A binder for this site on the antirestriction protein of Burkholderiaceae faces a mixed chemical problem: nonpolar and aromatic side chains on helices lie beside acidic groups that are costly to bury without a partner. The binder here is a nanobody. All structures are computed, and each verdict comes from a prediction of the interface, not from a measured affinity.

Target sequence: MQGESFLYDWASRLSPEYTRGYWHFFNLSNGGFYAAPEMKGPVEVVYPLNYYDGKMGVEAFGIVVTLYALCHMAEIYGDDRYIARYHALRAFALQHPEQAEIFRAID

Starting nanobody: QVQLVESGGGLVQAGGSLRLSCAVSGRTSIIDNVGWFRQAPGKEREFVATIDWSEGSTLYADSVKGRFTISRDTAKNMVFLQMNSLKIEDTALYYCAVKLLLFGRLPYRPEVYRYWGQGTQVTVSS

Co-folded model of the target and the binder:
Amino acid sequence: MQGESFLYDWASRLSPEYTRGYWHFFNLSNGGFYAAPEMKGPVEVVYPLNYYDGKMGVEAFGIVVTLYALCHMAEIYGDDRYIARYHALRAFALQHPEQAEIFRAID
Amino acid sequence: QVQLVESGGGLVQAGGSLRLSCAVSGRTSIIDNVGWFRQAPGKEREFVATIDWSEGSTLYADSVKGRFTISRDTAKNMVFLQMNSLKIEDTALYYCAVKLLLFGRLPYRPEVYRYWGQGTQVTVSS
């Protein structure tokens, strides 16, 4: 997937604990994907626009970062394939063990 | 990106009606909500109404409930604000605004809206 800089920028924006490092990419059977950084959890996540200040596992953090990056890329590049990937990842997130924290951070 | 053009403002007597229109152009697939805000001279911008672009669900400020109706036509990329029983206090510059997917929650807050129109003036006289 293009736009790795969007992932790094959103990770930095959302977590004071994030530092540069390696990212793992995961394809989903519904056509979506997410990326997650190699770091130790739980990860502190703060997003004032959603009144969110909480902690989540690294996988959940990666999903949140990827959702924001996809929406941002859809705006910037004008490619509805990013929105399609966003909806696919959001559907996967509804079944995630940490779905409550994920949706608190994005909704 | 997304562009917004308001129309339909004007001068109206108290108790009258106006219908505002907002033409939305550009990439509508990234739109979450389209809202109306207003700003009177010397006051801060305040929320009026918002509509979910895809589902059509609505939210209104208490000051306009029962008098104003927001609606949208996604086929024509239009959003409307029907304003009935107008009061002098409704006098303001009315703005249409777009909130994108994921960029903030609670769509009554102006800070979560990314794109704004130029505004259309509504003046209610006694």
């Amino acid at each position: 997937m293009q736009g790795e800089s969007f992932l790094y920028d959103w990770a930095s924006r959302l977590s004071p604990e994030y530092t540069r490092g390696y990212w793992h990419f995961f394809n989903l059977s519904n056509g979506g994907f997410y990326a997650a950084p190699e770091m130790k959890g739980p990860v502190e996540v703060v997003y004032p626009l959603n009144y969110y200040d909480g902690k989540m596992g690294v996988e959940a953090f990666g999903i949140v970062v990827t959702l924001y990056a996809l929406c941002h890329m859809a705006e910037i590049y004008g490619d509805d394939r990013y929105i399609a990937r966003y909806h696919a990842l959001r559907a996967f997130a509804l079944q995630h063990p940490e779905q409550a924290e994920i949706f608190r951070a994005i909704d | 990106q997304v562009q917004l053009v308001e129309s339909g403002g004007g001068l109206v007597q108290a108790g009258g009606s106006l219908r505002l229109s907002c033409a939305v152009s550009g990439r509508t697939s990234i739109i979450d909500n389209v809202g109306w805000f207003r700003q009177a001279p010397g006051k801060e911008r305040e929320f009026v109404a918002t509509i979910d672009w895809s589902e059509g669900s609505t939210l209104y400020a208490d000051s306009v409930k029962g008098r104003f109706t927001i609606s949208r036509d996604t086929a024509k990329n239009m959003v409307f604000l029907q304003m009935n029983s107008l009061k002098i206090e409704d006098t303001a510059l009315y703005y249409c605004a777009v909130k994108l997917l994921l960029f903030g929650r609670l769509p009554y807050r102006p800070e979560v809206y990314r794109y704004w129109g130029q505004g259309t003036q509504v003046t209610v006289s006694s």

Numbering runs sequentially along each chain, not by an antibody scheme. Each mutant is compared with the reference, the best design up to that point.

## Arg27Tyr

Arg27, in the nanobody's CDR1, rests against Gly78 in a target loop. Replacing it with tyrosine is predicted to be strongly advantageous, and this mutant becomes the reference. The ring spreads over the target's Ala74, Gly78, Asp79 and Asp80, with a hydrogen bond to Asp80. A rigid, flat side chain probably covers this loop better than a flexible one.

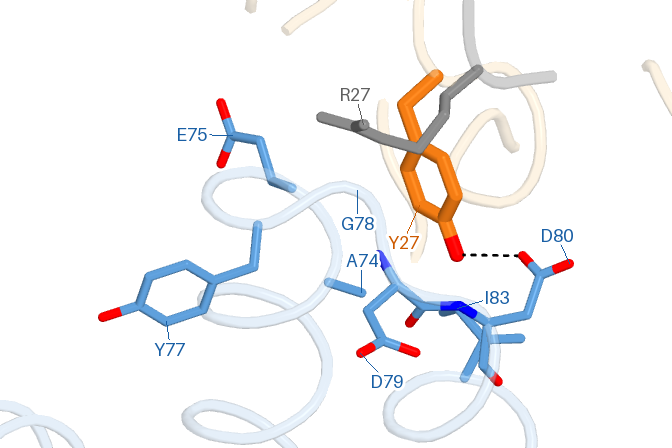
Arg27Tyr near the target's Ala74 and Gly78 to Asp80, with the old side chain gray, the new one orange and target residues blue. In every panel, a dashed line is a polar contact in that particular model; the text counts only contacts that most of the models share.

## Arg105Thr

In CDR3, Arg105 lies against the target's Asn50 and Asp107, hydrogen-bonding to Asn50 and, backbone to backbone, to Leu49. Threonine is predicted to be tolerated, with no real gain, so the reference stays. It retains the backbone bonds and reaches the main chain of Asp107, suggesting that arginine's charge is dispensable.

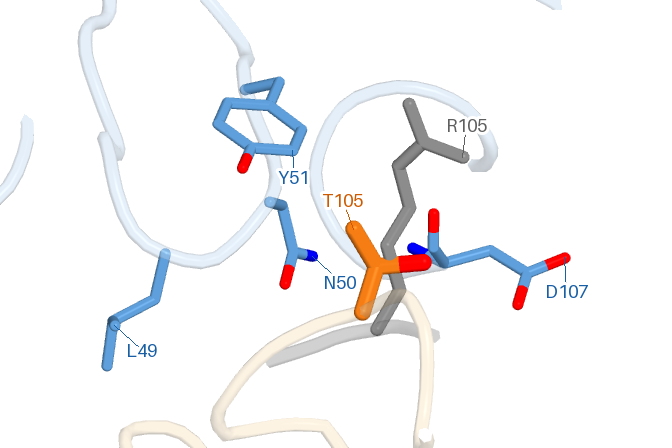
Arg105Thr with the target's Leu49, Asn50 and Asp107.

## Leu100His

Leu100 of CDR3 sits against Glu75 on a target helix. A histidine here is predicted to be severely damaging. Although it touches Cys71 and hydrogen-bonds to Glu75, the backbone bond from the nanobody's Gln1 to Glu75 disappears. The polar ring may disturb the fit around this glutamate.

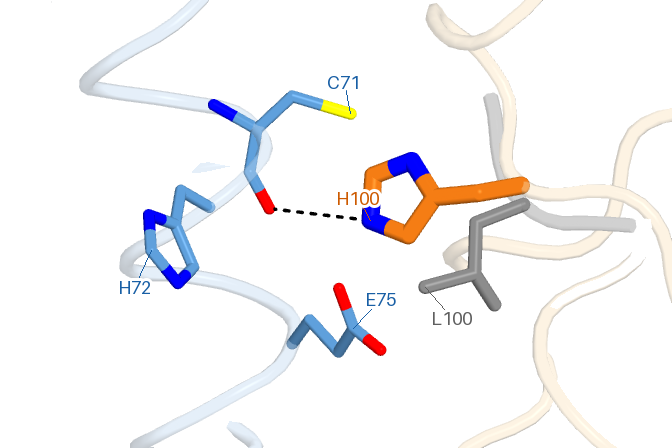
Leu100His beside the target's Cys71, His72 and Glu75.

## Tyr115Trp

The nanobody's Tyr115, also in CDR3, both packs against and hydrogen-bonds to the target's Glu75. Tryptophan is predicted to be damaging. It only grazes Glu75, probably because the indole cannot place a donor where the hydroxyl was.

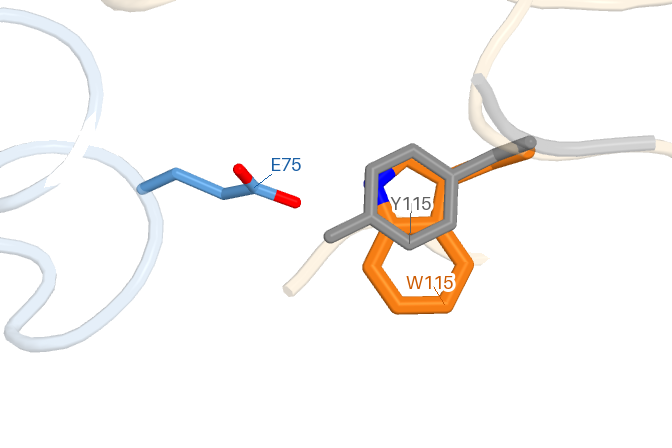
Tyr115Trp and the target's Glu75.

## Arg105Ile

This mutant exchanges Arg105, still against the target's Asn50 and Asp107, for isoleucine. The substitution is predicted to be advantageous and joins Tyr27 in the reference. Ile105 keeps the Leu49 backbone bond and contacts Asn50, Tyr51 and Asp107, while the nanobody's Phe103 leaves the target's Trp10, Tyr68 and Cys71. A shorter side chain may let the loop settle differently, though threonine brought no such gain.

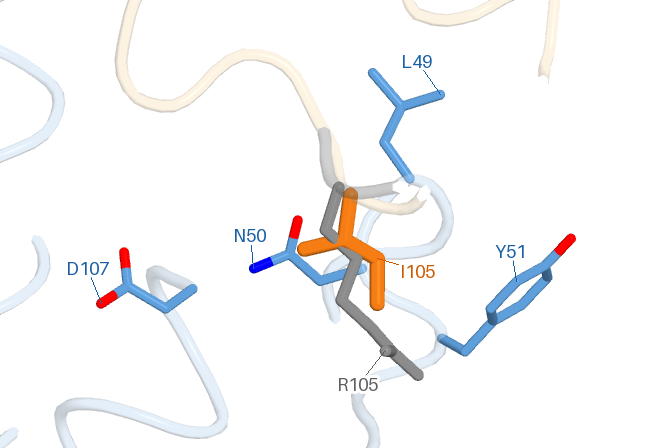
Arg105Ile among the target's Leu49, Asn50, Tyr51 and Asp107.

## Phe103His

Phe103 of CDR3 now only brushes the target's Tyr47 and Leu49. Histidine is predicted to be advantageous here, and it is carried forward. Its own contacts are just as faint, but the backbone of neighboring Leu102 gains a hydrogen bond to the target's Tyr47. The benefit may therefore come indirectly, through the loop's position.

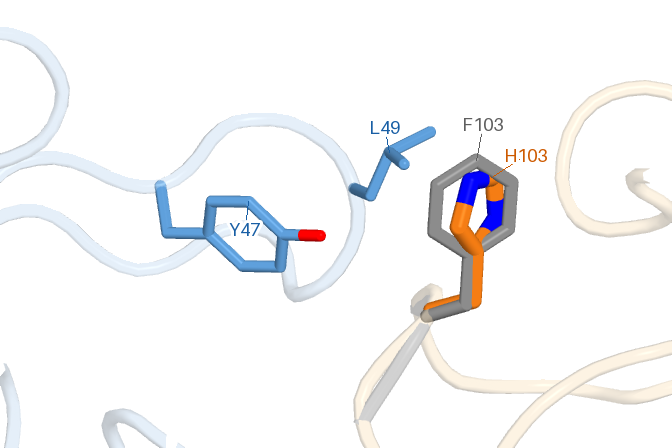
Phe103His near the target's Tyr47 and Leu49.

## Leu102Gly

The nanobody's Leu102 nestles among the target's Leu67, Tyr68, Cys71, Tyr86 and Ile106. Removing its side chain is predicted to be highly damaging. Glycine scarcely meets the target, and the likely cost is an empty hydrophobic pocket.

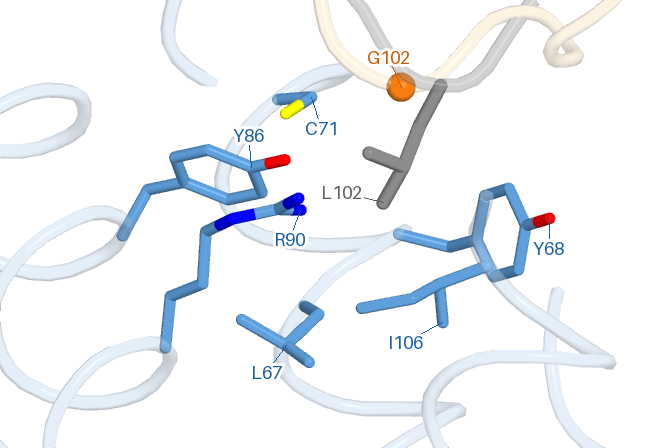
Leu102Gly with the target's Leu67, Tyr68, Cys71, Tyr86 and Ile106.

## Leu102Phe

Phenylalanine puts a larger nonpolar group in place of the same pocket-bound leucine. This substitution is predicted to be severely damaging. The ring keeps Tyr68 and Cys71 but trades Leu67, Tyr86 and Ile106 for the target's Trp10, His72 and Glu75. Apparently the pocket selects for shape as well as hydrophobicity.

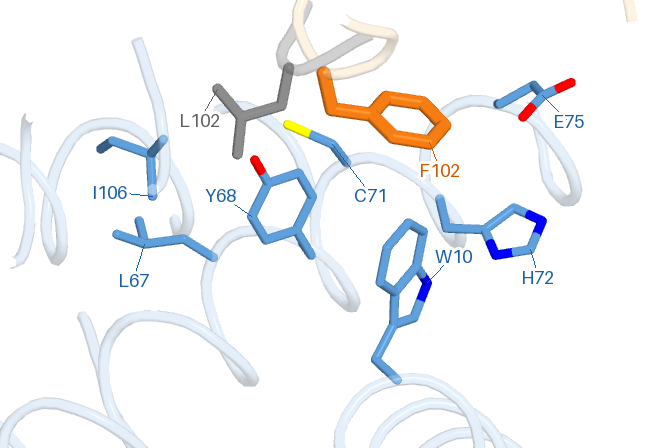
Leu102Phe with the target's Trp10, Tyr68, Cys71, His72 and Glu75.

## Ile105Asn

Ile105, which lies on the target's Asn50 and Asp107, becomes asparagine. The change is predicted to be tolerated, ranking about level, and isoleucine is retained. Asn105 preserves the Leu49 backbone bond and hydrogen-bonds to Asp107 and the Asn50 main chain. Since a polar residue does as well, hydrophobicity alone is unlikely to explain isoleucine's advantage over arginine.

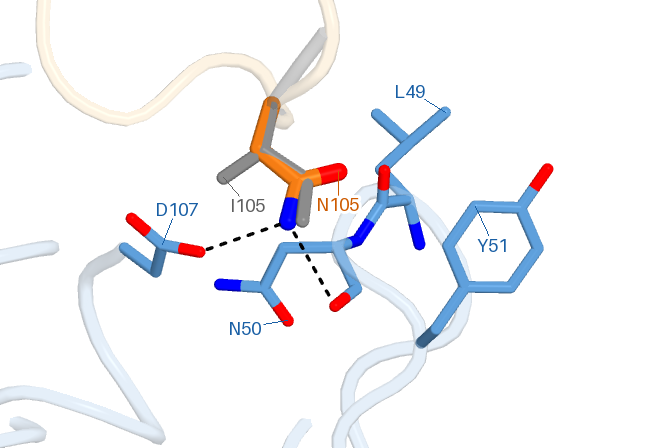
Ile105Asn beside the target's Leu49, Asn50 and Asp107.

## Leu106Ile

Leu106 in CDR3 leans on Tyr51 of a target loop. Its isomer isoleucine is predicted to be strongly damaging. The Tyr51 contact survives, but the adjacent Ile105 loses its backbone bond to Leu49. Branching closer to the main chain may strain this stretch.

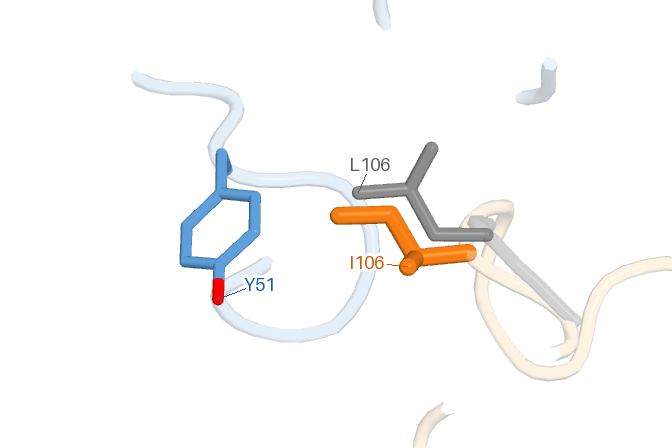
Leu106Ile against the target's Tyr51.

## Gly104Ser

Gly104 of CDR3 passes close to the target's Tyr47, Leu49 and Asn50, hardly touching them. Even so small a substitution as serine is predicted to be very damaging. Ser104 makes little contact, and the flanking backbone bonds, Leu102 to Tyr47 and Ile105 to Leu49, are lost. The loop probably needs a conformation that glycine adopts most easily.

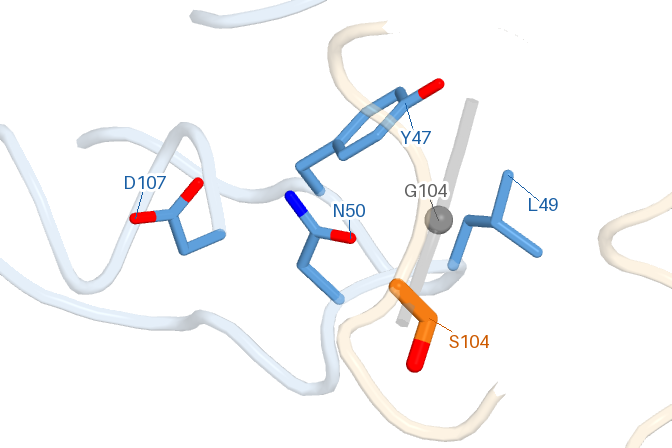
Gly104Ser near the target's Tyr47, Leu49, Asn50 and Asp107.

## Tyr27Arg

Tyr27 covers the target's Ala74 and Gly78 to Asp80, hydrogen-bonding to both aspartates. Restoring the original arginine is predicted to be severely damaging. The model cannot place Arg27 reliably, consistent with the ring's fit mattering more than a positive charge near this acidic loop.

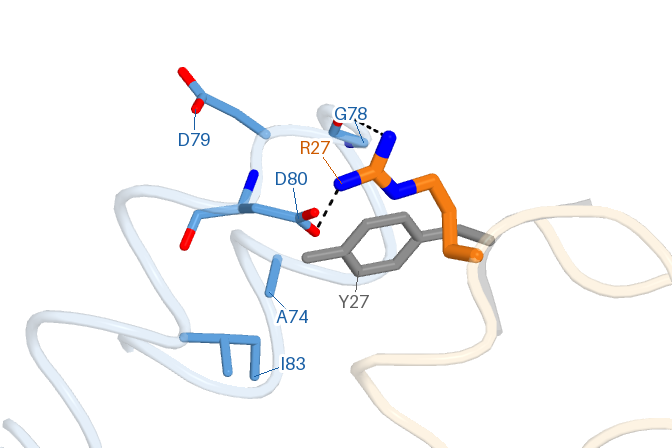
Tyr27Arg with the target's Ala74, Gly78, Asp79 and Asp80.

## Tyr115Phe

Phenylalanine strips the hydroxyl from Tyr115, a hydrogen-bond partner of the target's Glu75. The mutant is predicted to be damaging. The remaining ring makes only glancing contact with Glu75. Together with the tryptophan result, this points to the hydroxyl as the anchor.

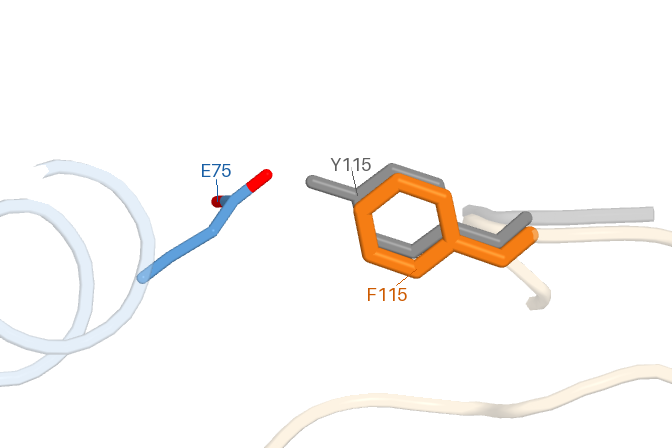
Tyr115Phe and the target's Glu75.

## Leu106Phe

Here Leu106, on the target's Tyr51, gives way to an aromatic ring. Phenylalanine is predicted to be damaging, though less so than isoleucine. It still meets Tyr51, and no bond is lost, so the contacts do not explain the decline.

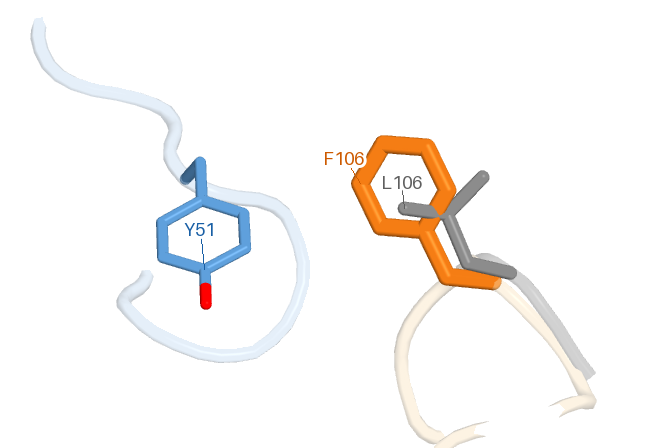
Leu106Phe against the target's Tyr51.

## Leu100Asp

Aspartate replaces Leu100, which lies against the target's Glu75. This is predicted to be highly damaging. The position of Asp100 is uncertain in the model, but repulsion between neighboring carboxylates is plausible. With histidine also disfavored, the spot seems to suit a nonpolar residue.

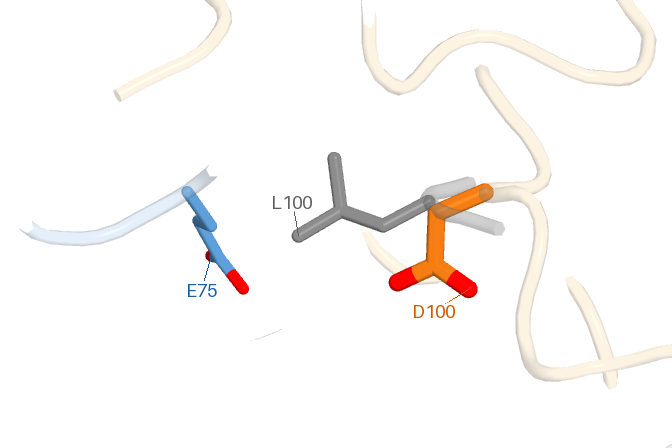
Leu100Asp beside the target's Glu75.

## Gly104Asp

This mutant puts a carboxylate at Gly104, which skirts the target's Tyr47, Leu49 and Asn50. The substitution is predicted to be strongly damaging. Asp104 forms a salt bridge with the target's Arg90 but sits near the like charge of Asp107, and the nanobody's Leu102 loses Tyr47 and Leu67. As with serine, a side chain appears to displace the loop.

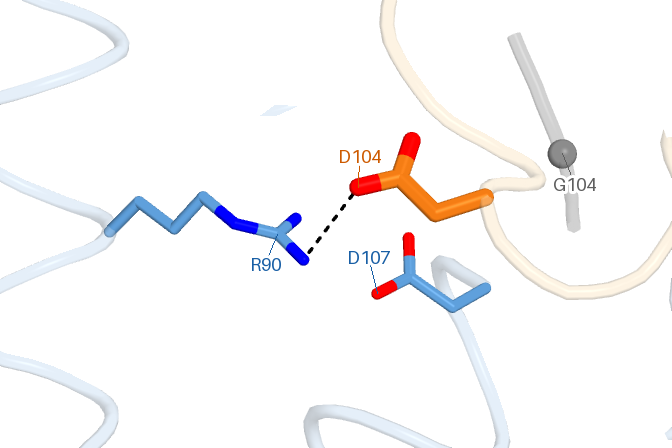
Gly104Asp near the target's Arg90 and Asp107, with the old binder superposed on the new pose.

## Arg109Val

Arg109 of CDR3 lies along the target's Tyr51, hydrogen-bonding to it and to the Leu49 backbone. Shortening it to valine is predicted to be severely damaging. Val109 holds no lasting contact with the target, presumably lacking both the reach and the donors.

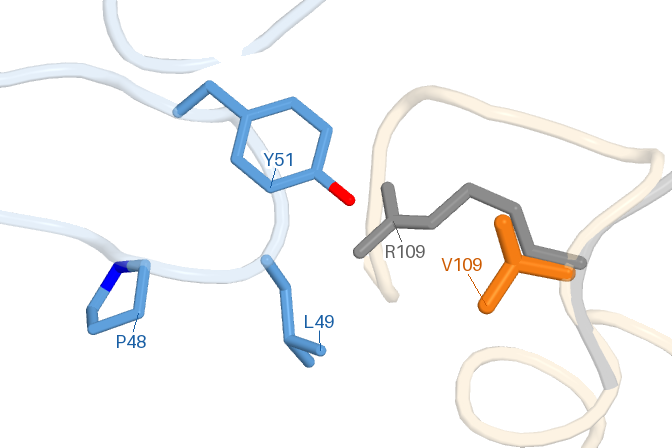
Arg109Val with the target's Pro48, Leu49 and Tyr51.

## His103Trp

His103, in light contact with the target's Tyr47 and Leu49, becomes tryptophan. The bulkier ring is predicted to be damaging, even though it packs against the target's Trp10 and Leu49. Phenylalanine also ranks below histidine, so a smaller, more polar ring may suit this position, although the contacts give no clear reason.

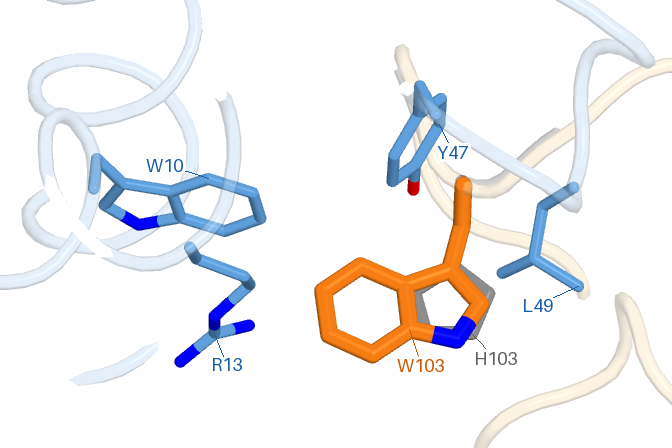
His103Trp near the target's Trp10, Tyr47 and Leu49.

## What the predictions favor

The best design carries Arg27Tyr, Arg105Ile and Phe103His. It ranks far above the starting nanobody, and its interface is modelled with confidence.

Final nanobody: QVQLVESGGGLVQAGGSLRLSCAVSGYTSIIDNVGWFRQAPGKEREFVATIDWSEGSTLYADSVKGRFTISRDTAKNMVFLQMNSLKIEDTALYYCAVKLLLHGILPYRPEVYRYWGQGTQVTVSS

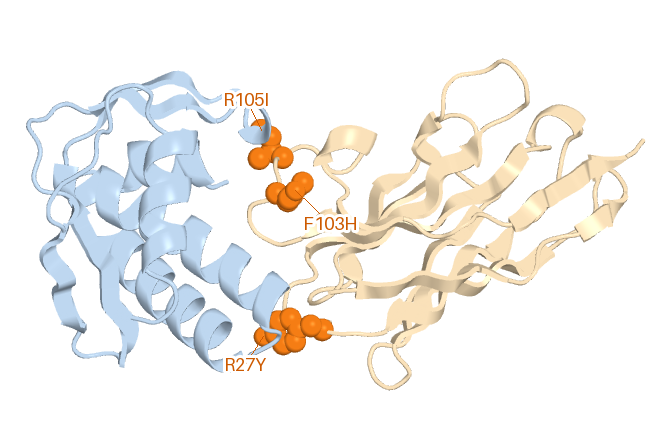
The final complex, with the target pale blue, the binder pale orange and the substituted side chains as orange spheres.

The predictions favor leucine at nanobody position 102, filling the target's hydrophobic pocket, and tyrosine at 27, covering the Gly78 to Asp80 loop. The target's Glu75 is best met by nonpolar Leu100 and the hydroxyl of Tyr115. Its Leu49 to Tyr51 stretch calls for Leu106 and the long, hydrogen-bonding Arg109. Within CDR3, glycine is preferred at 104 and histidine at 103, while 105 accepts isoleucine or asparagine about equally.

They disfavor emptying or overfilling the pocket, polar residues at 100, a side chain at 104, and extra bulk at 103, 106 or 115. A new hydrogen bond or salt bridge is not expected to repay a disturbed fit in the surrounding loop.